Mutating a minibinder against an archaeal tRNA (pseudouridine(54)-N(1))-methyltransferase

The binder covers a patch of this archaeal tRNA (pseudouridine(54)-N(1))-methyltransferase that is built largely from loops. One loop carries arginines and a threonine, another is rich in proline, and a third presents an isoleucine. The binder is a helical protein of 64 residues. All structures and binding effects described here are computed, and only experiments could confirm them.

Target sequence: MVREFILYSRTGRTSGKFKNLYEAGRLDVVYQCILMAIYESYASRKDVIFHAILNGPPDPPKELLVESNLLQDAPPEQGHWENLIRKVLSGKSHPGITVKKNSFQALIETKRNLFVLEKKGTDIWETEIGENPVFVLGDQIGLPKNEERFALRRGTKVSLGEREYTSAQCICILNYVLDRREKLSNH

Starting binder: ETEYEIYKRLVDSDPELQELVKDDEAETELSDQVMEALGLADTDDEEEQKAVIRKVIAKFKASR

Each step makes one mutation in the reference, meaning the best design so far, and is compared with it. The starting binder is the first reference.

The first step changes Glu36 to Leu in the binder's third helix, and predicted binding is much weaker. Glu36 packs against target Ile141, so leucine might seem a natural hydrophobic partner, yet the variant has no reliable placement on the target. The old contact does not explain the loss, and Glu36 stays.

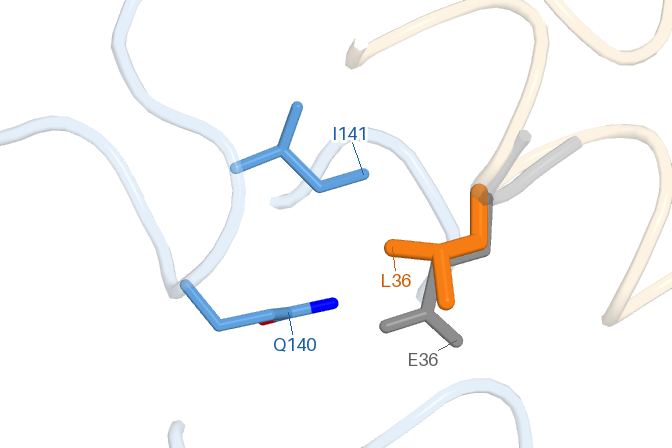
Glu36 to Leu near target Gln140 and Ile141, with the old side chain in gray, the new one in orange and target residues in blue. In every panel, a dashed line is a polar contact in that particular model; some don't hold up in repeat predictions, and the text doesn't count them.

With Glu27 to Phe, in the same helix, the modelled interface deteriorates sharply. Glu27 makes a backbone hydrogen bond to target Arg13 and rests on Pro57 and Pro58. Aromatic rings often stack well on prolines, but here no convincing complex forms, perhaps because an acid is a better neighbor for the arginine.

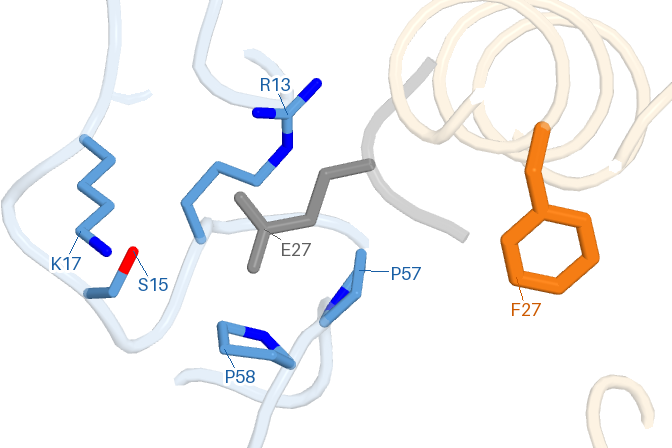
Glu27 to Phe, overlaid on the reference pose, with target Arg13, Pro57 and Pro58.

Changing Arg54 to Lys in the fourth helix gives a binder predicted to bind far more weakly. Arg54 has no consistent contact with the target and lysine keeps its charge, yet the binder's position becomes uncertain. The contacts offer no reason for this, and the mutation is dropped.

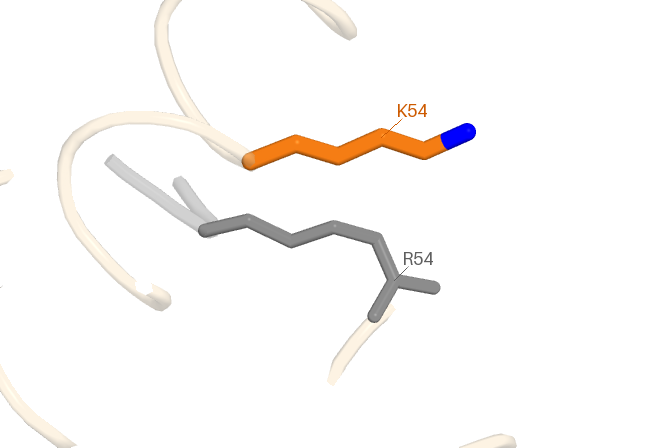
Binder Arg54 to Lys, overlaid on the reference pose, with no target residue close enough to draw.

Next comes Tyr4 to Ser in the first helix, and predicted binding falls steeply. The tyrosine lies against target Pro57 and Pro60, whose rings suit a broad, flat side chain. Serine is probably too small to cover them, and the variant finds no dependable binding position.

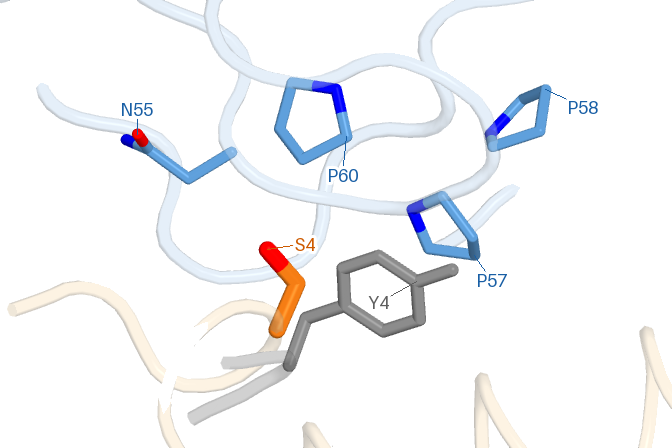
Tyr4 to Ser beside target Asn55, Pro57, Pro58 and Pro60.

When the third helix takes Met35 to Gly, the modelled interface improves greatly. Methionine packs on target Thr11 and Pro57, whereas glycine only grazes Arg10, Thr11 and Ile141, and the binder shifts. Binder Thr2 leaves target Asn55, and binder Asp32 gives up its salt bridge to target Arg13. In exchange, binder Asp24 and Glu27 both form salt bridges with Arg13, and Asp24 also packs against it.

Glycine usually destabilizes a helix, so the likely benefit is room: without the side chain, the helix can settle where two acids reach the arginine. This design becomes the reference.

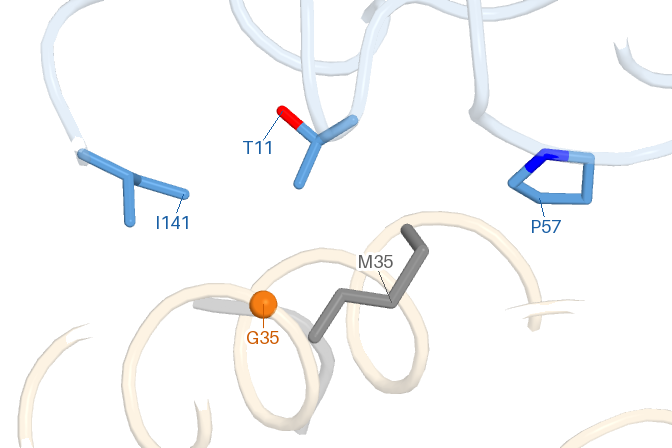
Met35 to Gly near target Thr11, Pro57 and Ile141.

On this background, Asp24 to Trp makes predicted binding much weaker. The third-helix aspartate both touches target Arg13 and pairs with its charge. Tryptophan could in principle stack on an arginine, but it cannot form a salt bridge, and the variant is not placed with any certainty. Asp24 is retained.

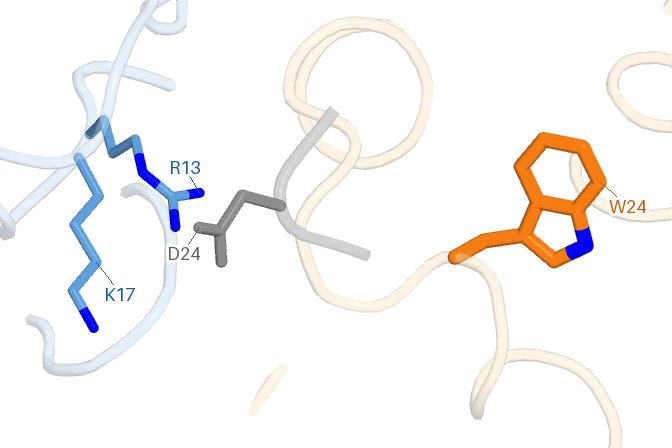
Asp24 to Trp, overlaid on the reference pose, with target Arg13 and Lys17.

The neighboring mutation, Glu25 to Gln, is predicted to bind more tightly. This position is at the rim of the interface, where the glutamate brushes target Lys19 and the glutamine instead brushes target Glu23. A neutral amide may avoid repulsion from Glu23, though such faint contacts make that tentative. The reference now carries Gly35 and Gln25.

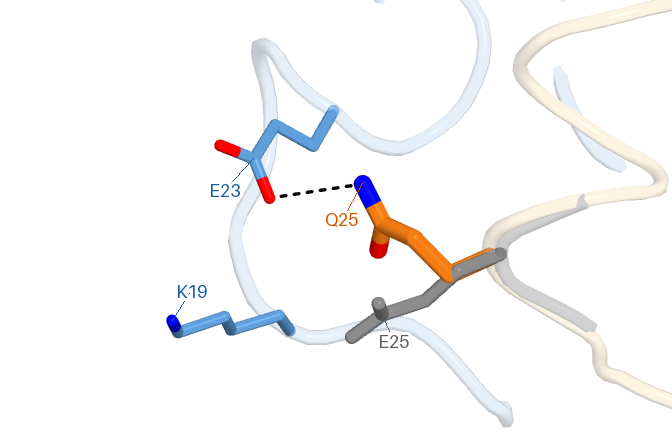
Glu25 to Gln near target Lys19 and Glu23.

After Ser31 to Met, the modelled interface deteriorates badly. The serine, in the third helix, sits against target Pro57, and with methionine there is no well-defined pose. The longer side chain probably crowds a spot where the helix runs close to the proline loop, so serine remains.

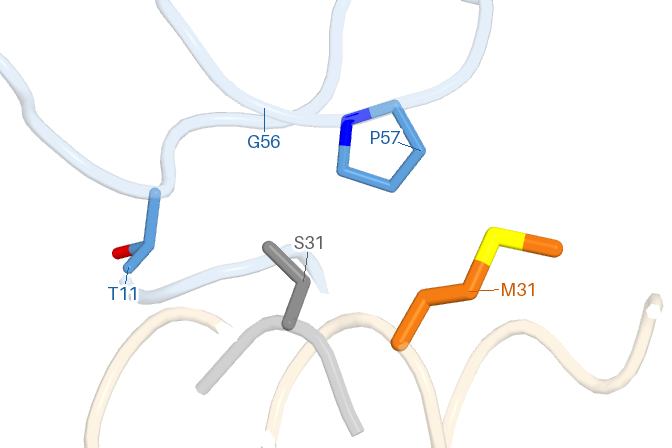
Ser31 to Met beside target Thr11, Gly56 and Pro57.

Asp42 to Ala, in the loop after the third helix, leaves predicted binding far weaker. Asp42 makes a backbone hydrogen bond to target Lys145, while alanine holds no lasting contact. The binder also moves, so that its Asp24 loses both packing and salt bridge with target Arg13, and its Glu27 comes off Pro57. The aspartate may shape the loop into an anchor that positions the rest of the interface. It is kept.

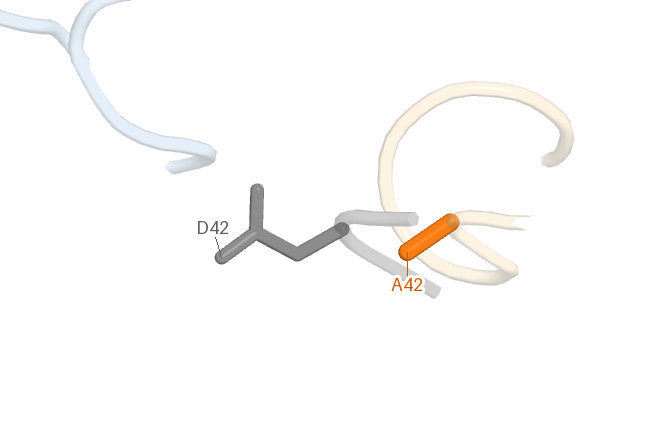
Binder Asp42 to Ala, with the old binder overlaid on the new pose and no target residue close enough to draw.

Back at the rim, Gln25 to Thr is predicted to bind much more weakly. Glutamine has only its light contact with target Glu23, too little to explain why the threonine variant lacks a credible pose. Both are neutral, so removing the charge is not sufficient. Threonine's branched side chain may suit the helix less well than glutamate or glutamine does.

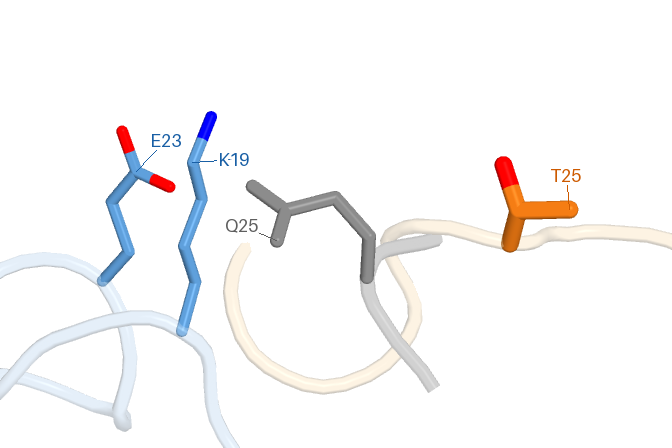
Gln25 to Thr, overlaid on the reference pose, with target Lys19 and Glu23.

In the first helix, Glu3 to Ala causes a large drop in predicted binding. Glu3 forms a salt bridge with target Arg10, and the alanine variant has no settled position. Since alanine is comfortable in helices, the missing charge pair is the likelier cause.

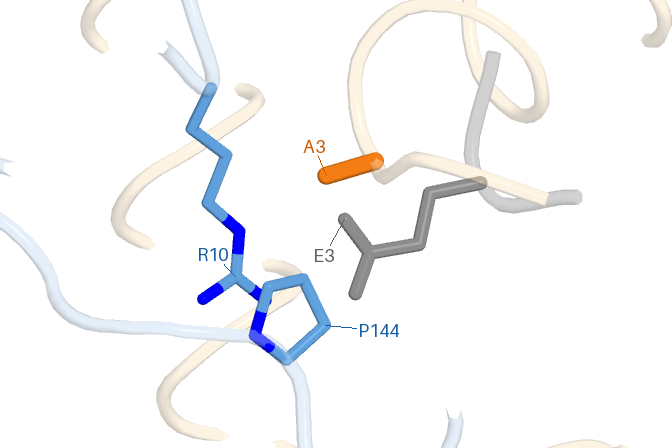
Glu3 to Ala, overlaid on the reference pose, with target Arg10 and Pro144.

The following step takes Glu27 to Lys, and the modelled interface deteriorates severely. In the reference, Glu27 bridges to target Arg13 and packs on Pro57. Lysine would put a positive charge beside the arginine, and the resulting repulsion could explain why no trustworthy complex emerges.

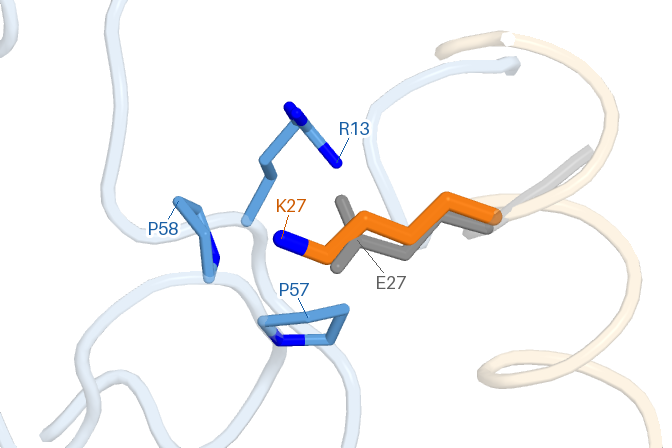
Glu27 to Lys, overlaid on the reference pose, with target Arg13, Pro57 and Pro58.

For Glu3 to Trp, predicted binding is far weaker. The large ring offers plenty of surface but no acid for target Arg10, and the binder's placement is unresolved. Added bulk appears no better a substitute for the salt bridge than alanine's small side chain.

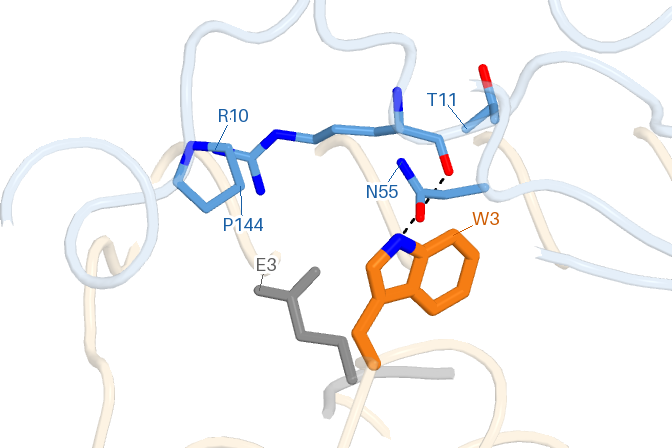
Glu3 to Trp among target Arg10, Thr11, Asn55 and Pro144.

Changing Glu27 to Gln yields a design predicted to bind much more weakly. Glutamine still packs on target Pro57, adds Pro58 and hydrogen bonds to Arg13, but the salt bridge is gone. Because the two side chains are nearly the same shape, this is good evidence that the charge itself matters here. The reference keeps Glu27.

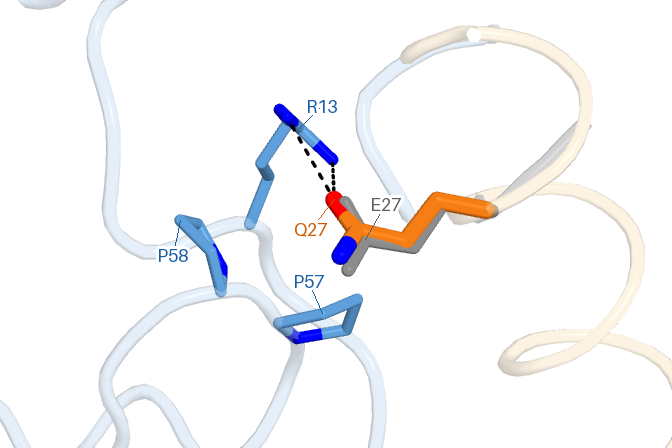
Glu27 to Gln beside target Arg13, Pro57 and Pro58.

With Glu3 to Ser, the modelled interface deteriorates markedly. Serine can hydrogen bond, but it is short and uncharged, and the variant does not dock convincingly. Alanine, tryptophan and serine differ widely, and their shared inability to form a salt bridge with target Arg10 is the simplest explanation for all three results.

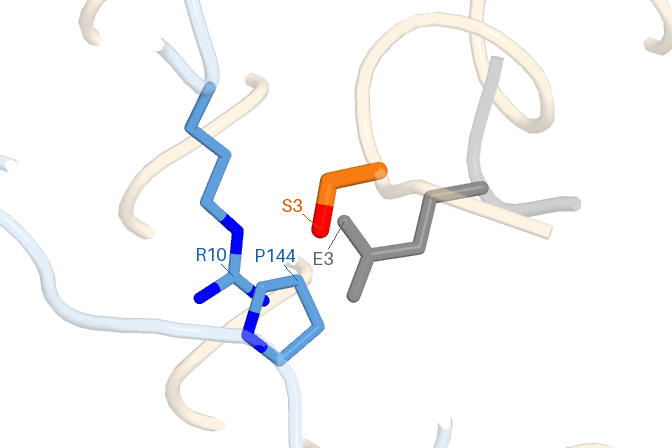
Glu3 to Ser, overlaid on the reference pose, with target Arg10 and Pro144.

Gly35 to Ile makes predicted binding much weaker. Glycine lies just within reach of target Arg10, Thr11 and Ile141, and with isoleucine in its place the pose is no longer reliable. Methionine also fares much worse than glycine here, which suggests that a bulky side chain holds the helix away from the target.

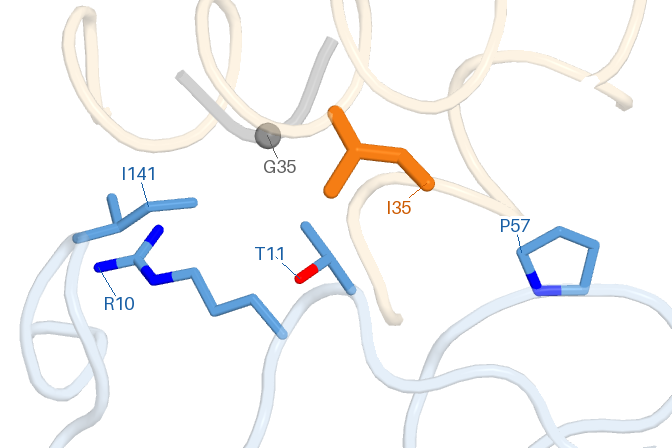
Gly35 to Ile near target Arg10, Thr11, Pro57 and Ile141.

Asp24 to Gly gives a variant predicted to bind far more weakly. It removes the side chain that packs and pairs with target Arg13, and no clear binding mode remains. Glycine may also loosen the helix, but the similar result with tryptophan points to the lost acid as the common cause.

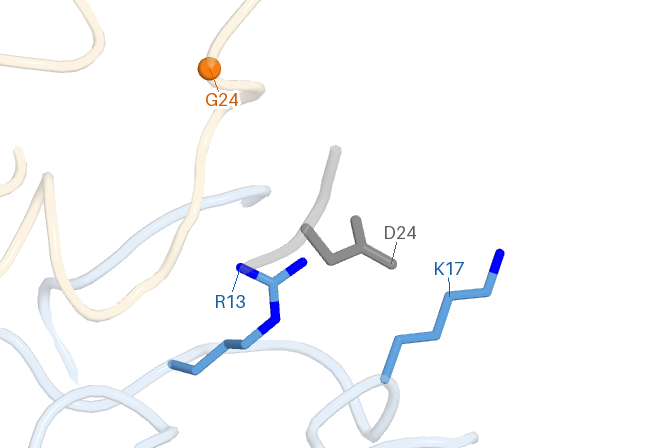
Asp24 to Gly, overlaid on the reference pose, with target Arg13 and Lys17.

The best design overall carries two mutations, Met35 to Gly and Glu25 to Gln. Its interface is modelled with confidence, and its predicted binding is far stronger than that of the starting binder.

Final binder: ETEYEIYKRLVDSDPELQELVKDDQAETELSDQVGEALGLADTDDEEEQKAVIRKVIAKFKASR

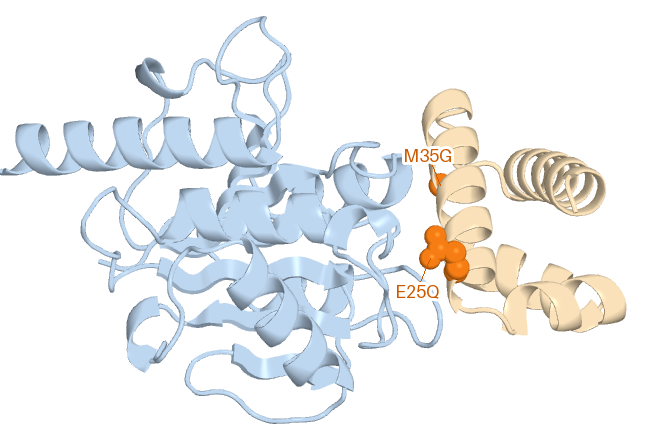
The whole final complex, with the target in pale blue, the binder in pale orange and the mutated positions as orange spheres.

Against this target, the predictions favor acids placed to meet its arginines: binder Glu3 for Arg10, and binder Asp24 and Glu27 for Arg13. Binder Thr28 adds a hydrogen bond to Arg13 and packs on target Ala24. In the binder's loop, Asp42 makes a backbone hydrogen bond to target Lys145, while Asp44 packs on Lys145 and forms a salt bridge with target Arg149. The roles of Thr28 and Asp44 rest on the structure alone, as neither is mutated.

The predictions also favor a close fit along the target's loops, with the ring of binder Tyr4 on Pro60, a small Ser31 against Pro57, and glycine at binder position 35. At the rim, glutamine is preferred at position 25 over glutamate or threonine. They argue against neutralizing or reversing the acids at 3, 24, 27 and 42, shrinking Tyr4, or adding bulk at 31 or 35. Leucine at 36 and lysine at 54 are also disfavored on the starting binder, for reasons the contacts do not reveal.